The target was a BON domain-containing protein from Arthrobacter: MTMSVDDHSAGAEGGRTAADPDSLEDLLRHAVRRAADCARLDLTVSEGVVVLSGVALRPEDKSRAGFACWCDPGVRAVYNNLTISPGPS

The starting design was a nanobody, numbered sequentially along its chain: QVQLQESGGGLVQPGGSLRLSCIASGRTSSILIMGWFRQVPGKERTFVSGIDLGDGRTYYVNSVKGRFTISRDRAKNTVYLQMNSLKPEDTAVYYCAAHPYDTDVFYWGQGTQVTVSS

Backbone model:
Amino acid sequence: MTMSVDDHSAGAEGGRTAADPDSLEDLLRHAVRRAADCARLDLTVSEGVVVLSGVALRPEDKSRAGFACWCDPGVRAVYNNLTISPGPS
Amino acid sequence: QVQLQESGGGLVQPGGSLRLSCIASGRTSSILIMGWFRQVPGKERTFVSGIDLGDGRTYYVNSVKGRFTISRDRAKNTVYLQMNSLKPEDTAVYYCAAHPYDTDVFYWGQGTQVTVSS
């Protein structure tokens, strides 16, 4: 459930020389999945700006998903557009 | 509305320590995440550390792991950042942030200056 493992394995992000641009999206998606429960997660990154869309199961999951993205040094901004599942009620 | 008030910044030599505090007031019951960001003049604000108040899980940017420790006092709605082994690159304005789980709004403090220089 920790977020930090993916950040350690991406040790080349300082120069981005060995990593392709899609690897930050994959790292962030893994980080969000470890931090939050989402029924659907759409994540895009452009120039360090992350956009989250989809459905979080609980309000806490929406907050945790956004925060997981902020933890990566390659992230400059997070727009958290996740909606929250209506739940069983 | 949530108000955040930081304290504890100052001038310190390399290798020194500081402890930042952030007290939250107002409508604090929905706050799930509290944390710290920092900003160097001419650059965007960047994440430093955070804590999930629901389960106690902590987060750190790689450059501060092992040196900074975030903690909380639930009774006082307060979050602390213990900063040890400070380096000149830690020099920045440090902002406390809080994120309620049911809104897109981050609440920010006014910032406290941390300066690390010989």

Every structure and binding outcome here was predicted by computer, and none was measured.

The first mutant was I33L, in the binder's CDR1, where the isoleucine rested against the target's F67. Predicted affinity increased. The leucine kept F67 and also reached the target's S63. As the binder shifted, its F106 gained contact with F67, and its R57 moved away from the like-charged target residue R64. Moving the side chain's branch point probably let the whole binder settle more comfortably. This became the working design.

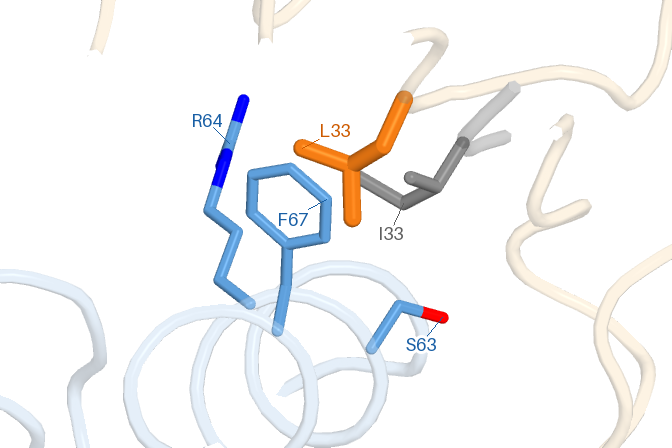
I33L beside target residues S63, R64 and F67, with the old side chain in gray, the new one in orange and the target's residues in blue. These views use one predicted model apiece and draw its polar contacts as dashes; the text counts only contacts that most of the models share.

Next came D52N in CDR2, replacing an aspartate that formed a salt bridge with the target's R64. The change was expected to reduce affinity sharply, and no reliable binding arrangement emerged. Asparagine has nearly the shape of aspartate but is neutral, so the lost negative charge was the likeliest cause.

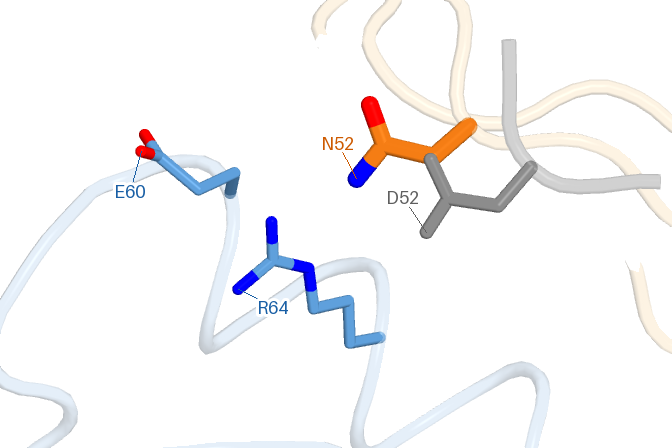
D52N with target residues E60 and R64.

Back in CDR1, L32F put an aromatic ring in place of a leucine that lay against the target's E60 and R64. Predicted affinity decreased. The mutant could not be placed with confidence, so its contacts were unknown, but the larger, stiffer side chain may have fitted poorly against the target's helix.

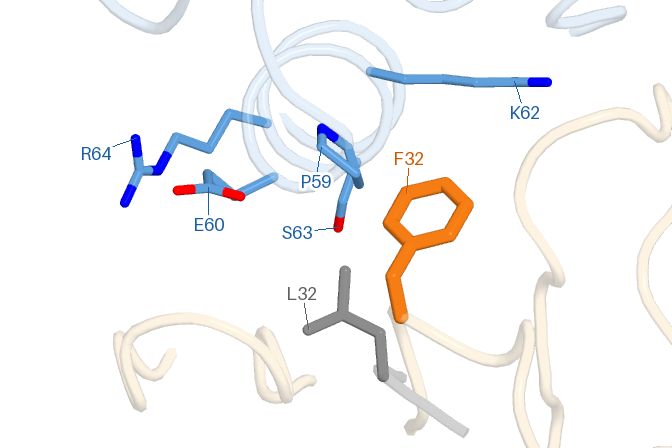
L32F with target residues P59, E60, K62, S63 and R64.

In CDR3, F106V replaced a phenylalanine that nestled against two aromatic target residues, F67 and W70. This was expected to reduce affinity. The valine made no lasting contact, the binder shifted, and its framework residue E44 lost a salt bridge to the target's R76. Valine is hydrophobic too, but it was apparently too short to reach the rings.

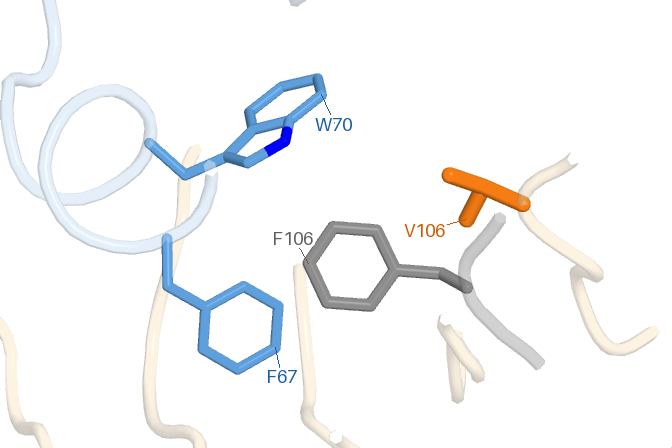
F106V with target residues F67 and W70.

The double mutant D52N/G54A altered both the aspartate paired with the target's R64 and a nearby CDR2 glycine that only grazed that arginine. There was a large decrease in predicted affinity, with no dependable picture of the complex. Neutralizing D52 had done as much alone, so the alanine evidently offered no rescue, although its own effect could not be separated out.

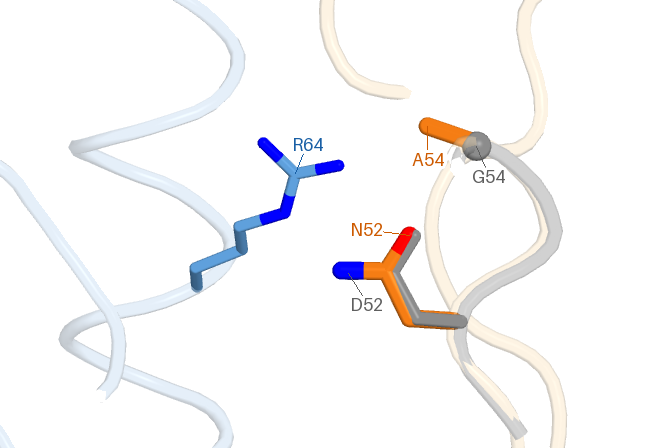
D52N/G54A, laid onto the working design's pose, with target residue R64.

D52Y then traded the same salt-bridging aspartate for a tyrosine. Predicted affinity decreased steeply, and the binder's placement was uncertain. An aromatic ring can stack against arginine, but here a bulky, neutral residue seemed a poor substitute for a carboxylate.

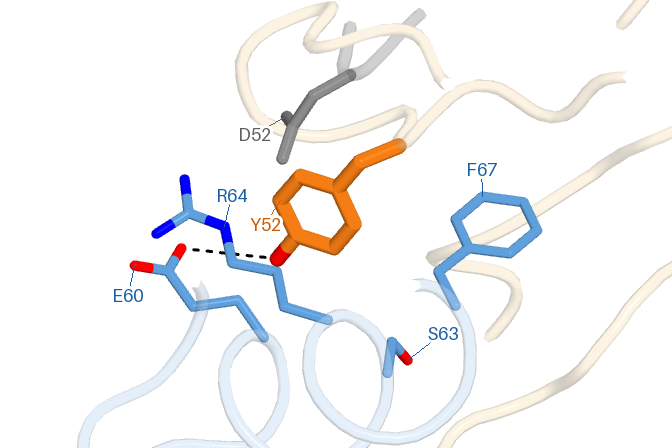
D52Y with target residues E60, S63, R64 and F67.

Further along CDR2, Y59G removed a tyrosine that covered the target's F67 and C71. The removal was expected to reduce affinity. No trustworthy complex was available to inspect, but glycine would leave that hydrophobic surface uncovered and might also loosen the binder's backbone.

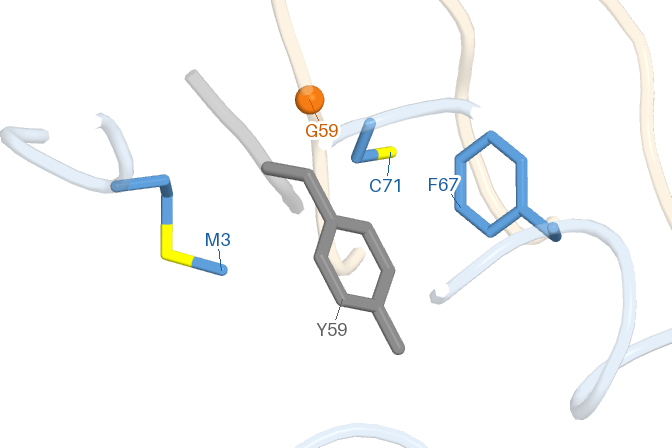
Y59G with target residues M3, F67 and C71.

With L33F, the CDR1 leucine that touched the target's S63 and F67 became a phenylalanine. Predicted affinity decreased, and no clear binding position was found. Although the new ring could in principle have paired with F67, there was probably too little room for it so close to the helix.

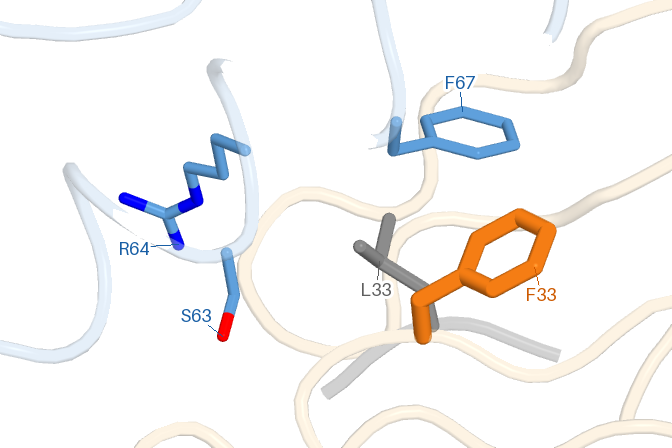
L33F with target residues S63, R64 and F67.

L33F/P100D combined that replacement of the leucine over S63 and F67 with a change in CDR3, where the proline's backbone accepted a hydrogen bond from the target's S63. Together they were expected to reduce affinity. The complex was again too uncertain to read. The aspartate did not make up for the phenylalanine, but little more could be said about it from this pair.

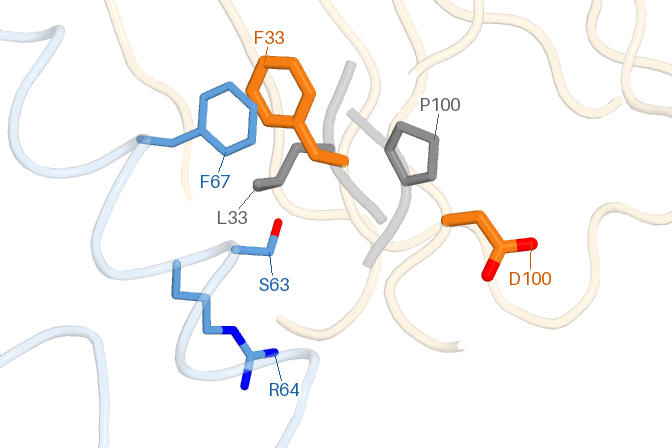
L33F/P100D with target residues S63, R64 and F67.

D52E/D104Y changed two salt-bridging aspartates: D52 in CDR2, paired with the target's R64, and D104 in CDR3, paired with its K62. Predicted affinity increased. The glutamate preserved the bridge to R64. The tyrosine gave up the one to K62 and lay against Y79 and N80 on a target strand, forming a hydrogen bond with N80 from backbone to backbone.

The binder also moved. Its L32 left the target's R64 for P59, and its H99 gained a backbone hydrogen bond with S63. On the other side of the balance, its E44 lost the bridge to R76, its F47 came off F67, and its R57 drew near R64 again. Keeping the acid at 52 while extending the interface onto the strand plausibly outweighed those costs, though neither change was tested alone. Both joined I33L in the working design.

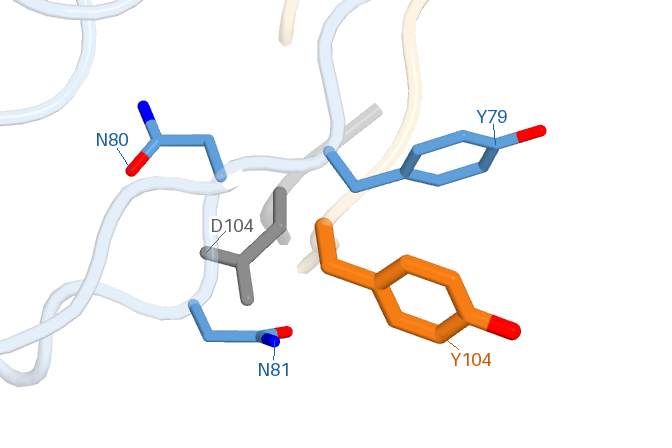
D104Y, with the old binder laid onto the new pose, beside target residues Y79, N80 and N81.

L33G followed, stripping away a CDR1 side chain that by then contacted the target's S63, R64 and F67. This was expected to enhance affinity. The glycine only brushed F67, but the binder repositioned, so that its L32 left the target's E60 for K62 and S63, and its E44 recovered the bridge to R76. The binder's H99 lost its backbone hydrogen bond with S63, and its E52 lost the bridge to R64, though it lay against S63 and F67 and hydrogen-bonded to the helix.

My reading is that position 33 mattered more for how it let its neighbors sit than for its own contacts. Glycine replaced leucine in the working design.

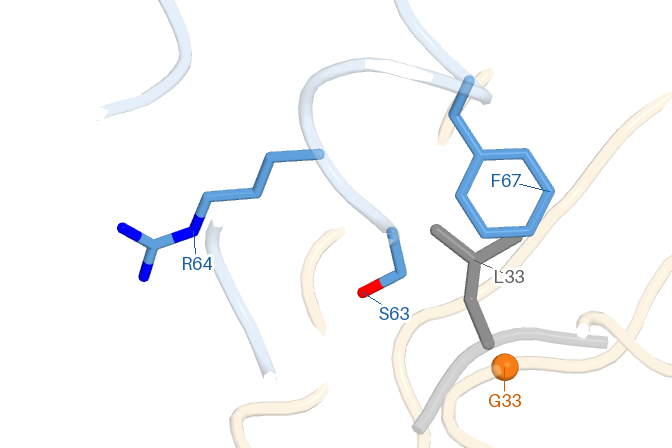
L33G with target residues S63, R64 and F67.

In CDR3, H99R replaced a histidine that sat among the target's K62, S63 and N80 and hydrogen-bonded to N80. Predicted affinity decreased greatly, and the mutant found no convincing position on the target. A long, positively charged arginine may have been both crowded between helix and strand and repelled by K62.

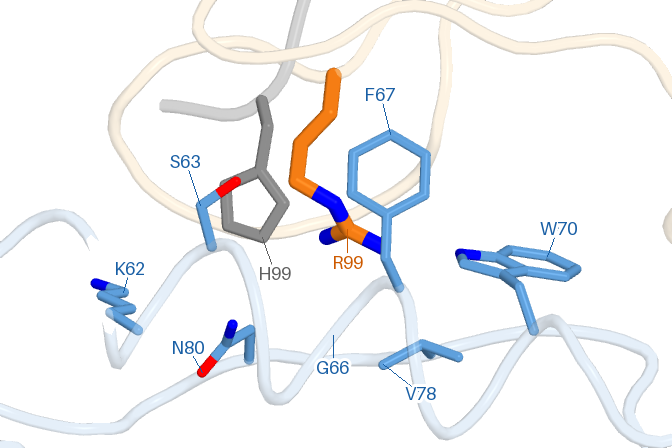
H99R with target residues K62, S63, G66, F67, W70, V78 and N80.

H99N exchanged that same histidine, with its contacts to helix and strand, for a small neutral amide. This was expected to reduce affinity, though less severely than arginine. The asparagine kept only a glancing contact with the target's S63. It can form hydrogen bonds, but it probably lacked the reach and flat surface that let histidine span the gap.

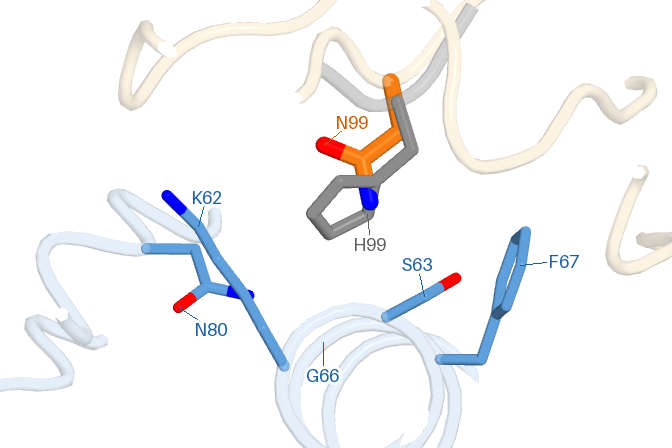
H99N with target residues K62, S63, G66, F67 and N80.

G50V/Y101I involved two loops. The CDR2 glycine scarcely met the target's F67, while the CDR3 tyrosine leaned on P59 and I84 and made a backbone hydrogen bond with K62. A large decrease in predicted affinity followed. The valine did contact F67, and the isoleucine retained I84 and the hydrogen bond, but it lost P59.

As the binder shifted, its F37 gained contact with the target's F67, but its F47 lost both F67 and W70. Its E44 traded the R76 bridge for contact with P73, and its D55 approached the like-charged E60. Added bulk at 50 may have displaced the framework, or the missing ring at 101 may have unsettled CDR3; this mutant could not distinguish the two.

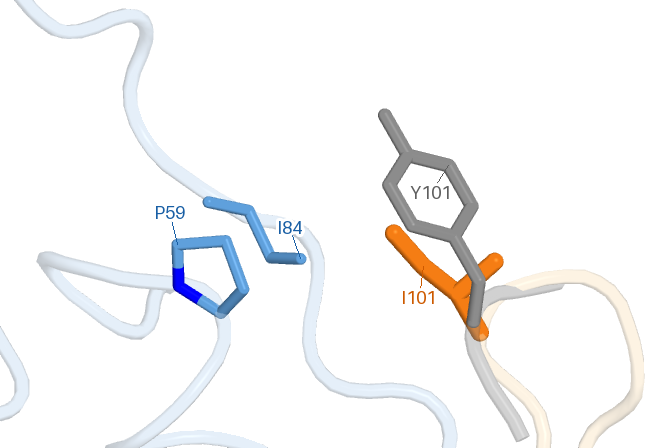
Y101I with target residues P59 and I84.

F106S put a small polar residue in place of the CDR3 phenylalanine, which now rested on the target's W70. The change was expected to reduce affinity markedly. The serine held no stable contact, and in the shifted complex the binder's H99 lost its contact with K62 and its hydrogen bond to N80. The binder's E52 regained the R64 bridge but lost its hydrogen bond to S63. Together with the valine mutant, this suggested that a large ring against W70 helped hold CDR3 in place.

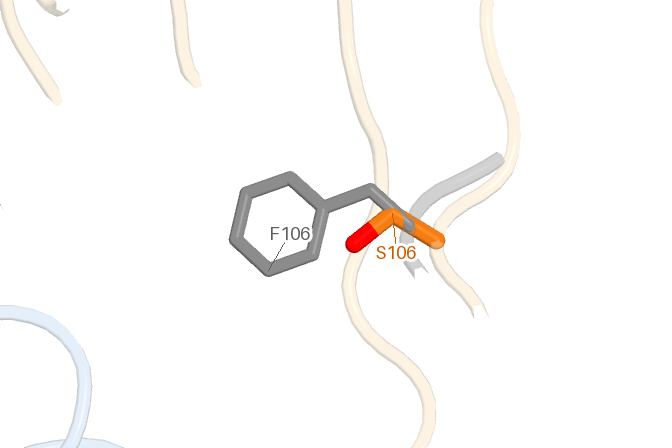
F106S, with the old binder laid onto the new pose and no target residue near enough to draw.

P100D was then tried alone, at a CDR3 proline that by this point only skimmed the target's K62. Predicted affinity decreased. The aspartate formed no persistent contact, even with that lysine, and the neighboring H99 lost its hold on the target's K62 and N80. Proline restricts the backbone, so its likely role was to shape the loop and aim the histidine.

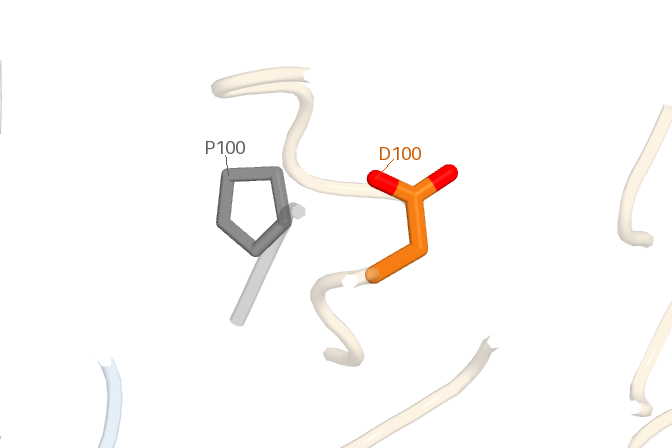
P100D, with no target residue near enough to draw.

L32I swapped in an isomer of the CDR1 leucine that lay across the target's P59, K62 and S63. This was expected to reduce affinity substantially. The isoleucine kept K62 and S63 but missed P59. The binder's Y101 also lost P59 and its H99 lost K62, while its E52 came back against R64 and restored that salt bridge. Branching closer to the backbone probably disturbed a snug fit that CDR1 and CDR3 shared along the helix.

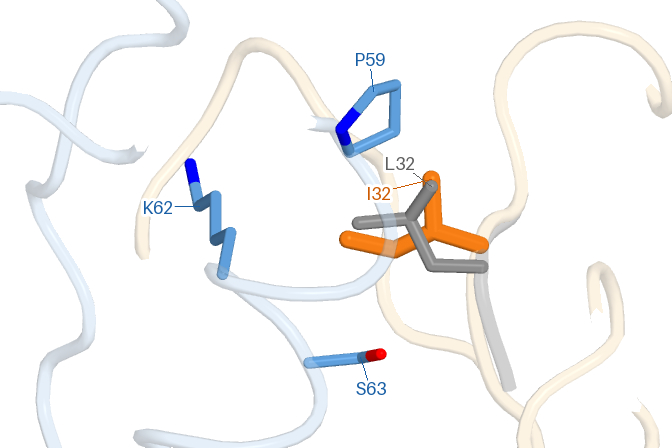
L32I with target residues P59, K62 and S63.

The best design overall therefore carried I33G/D52E/D104Y relative to the start: QVQLQESGGGLVQPGGSLRLSCIASGRTSSILGMGWFRQVPGKERTFVSGIELGDGRTYYVNSVKGRFTISRDRAKNTVYLQMNSLKPEDTAVYYCAAHPYDTYVFYWGQGTQVTVSS

Its predicted affinity was far higher than that of the starting nanobody, although the modelled interface was only moderately confident.

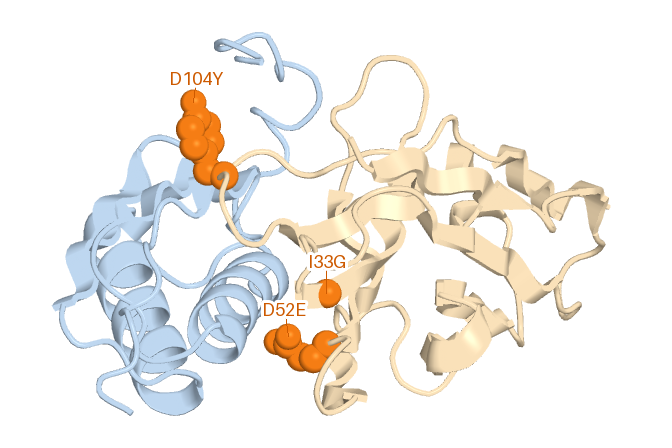
The whole final complex, with the target in pale blue, the binder in pale orange and the changes I33G/D52E/D104Y as orange spheres.

So what did this target want from a binder? The predictions favored aromatic cover for its hydrophobic patch of F67, W70 and C71, supplied by the binder's Y59 and F106 and by the untested framework residues F37 and F47. Around the target's P59, K62 and S63, they favored leucine at binder position 32 and histidine at 99, with proline at 100 apparently shaping the loop. Tyrosines at 101 and 104 extended the interface to the target's I84 and to Y79, N80 and N81, although each was varied only alongside another change.

The predictions also favored an acidic residue at binder position 52, even though its salt bridge to R64 was neither required nor sufficient. In the best design, the bridges ran from the binder's D55 to the target's R64 and from its E44 to R76. Position 33 did best as glycine, at least once E52 and Y104 were present. The changes to avoid, by these predictions, were phenylalanine at 32 or 33, isoleucine at 32, neutral residues at 52, small side chains at 59 or 106, arginine or asparagine at 99, aspartate at 100, and the pair G50V/Y101I.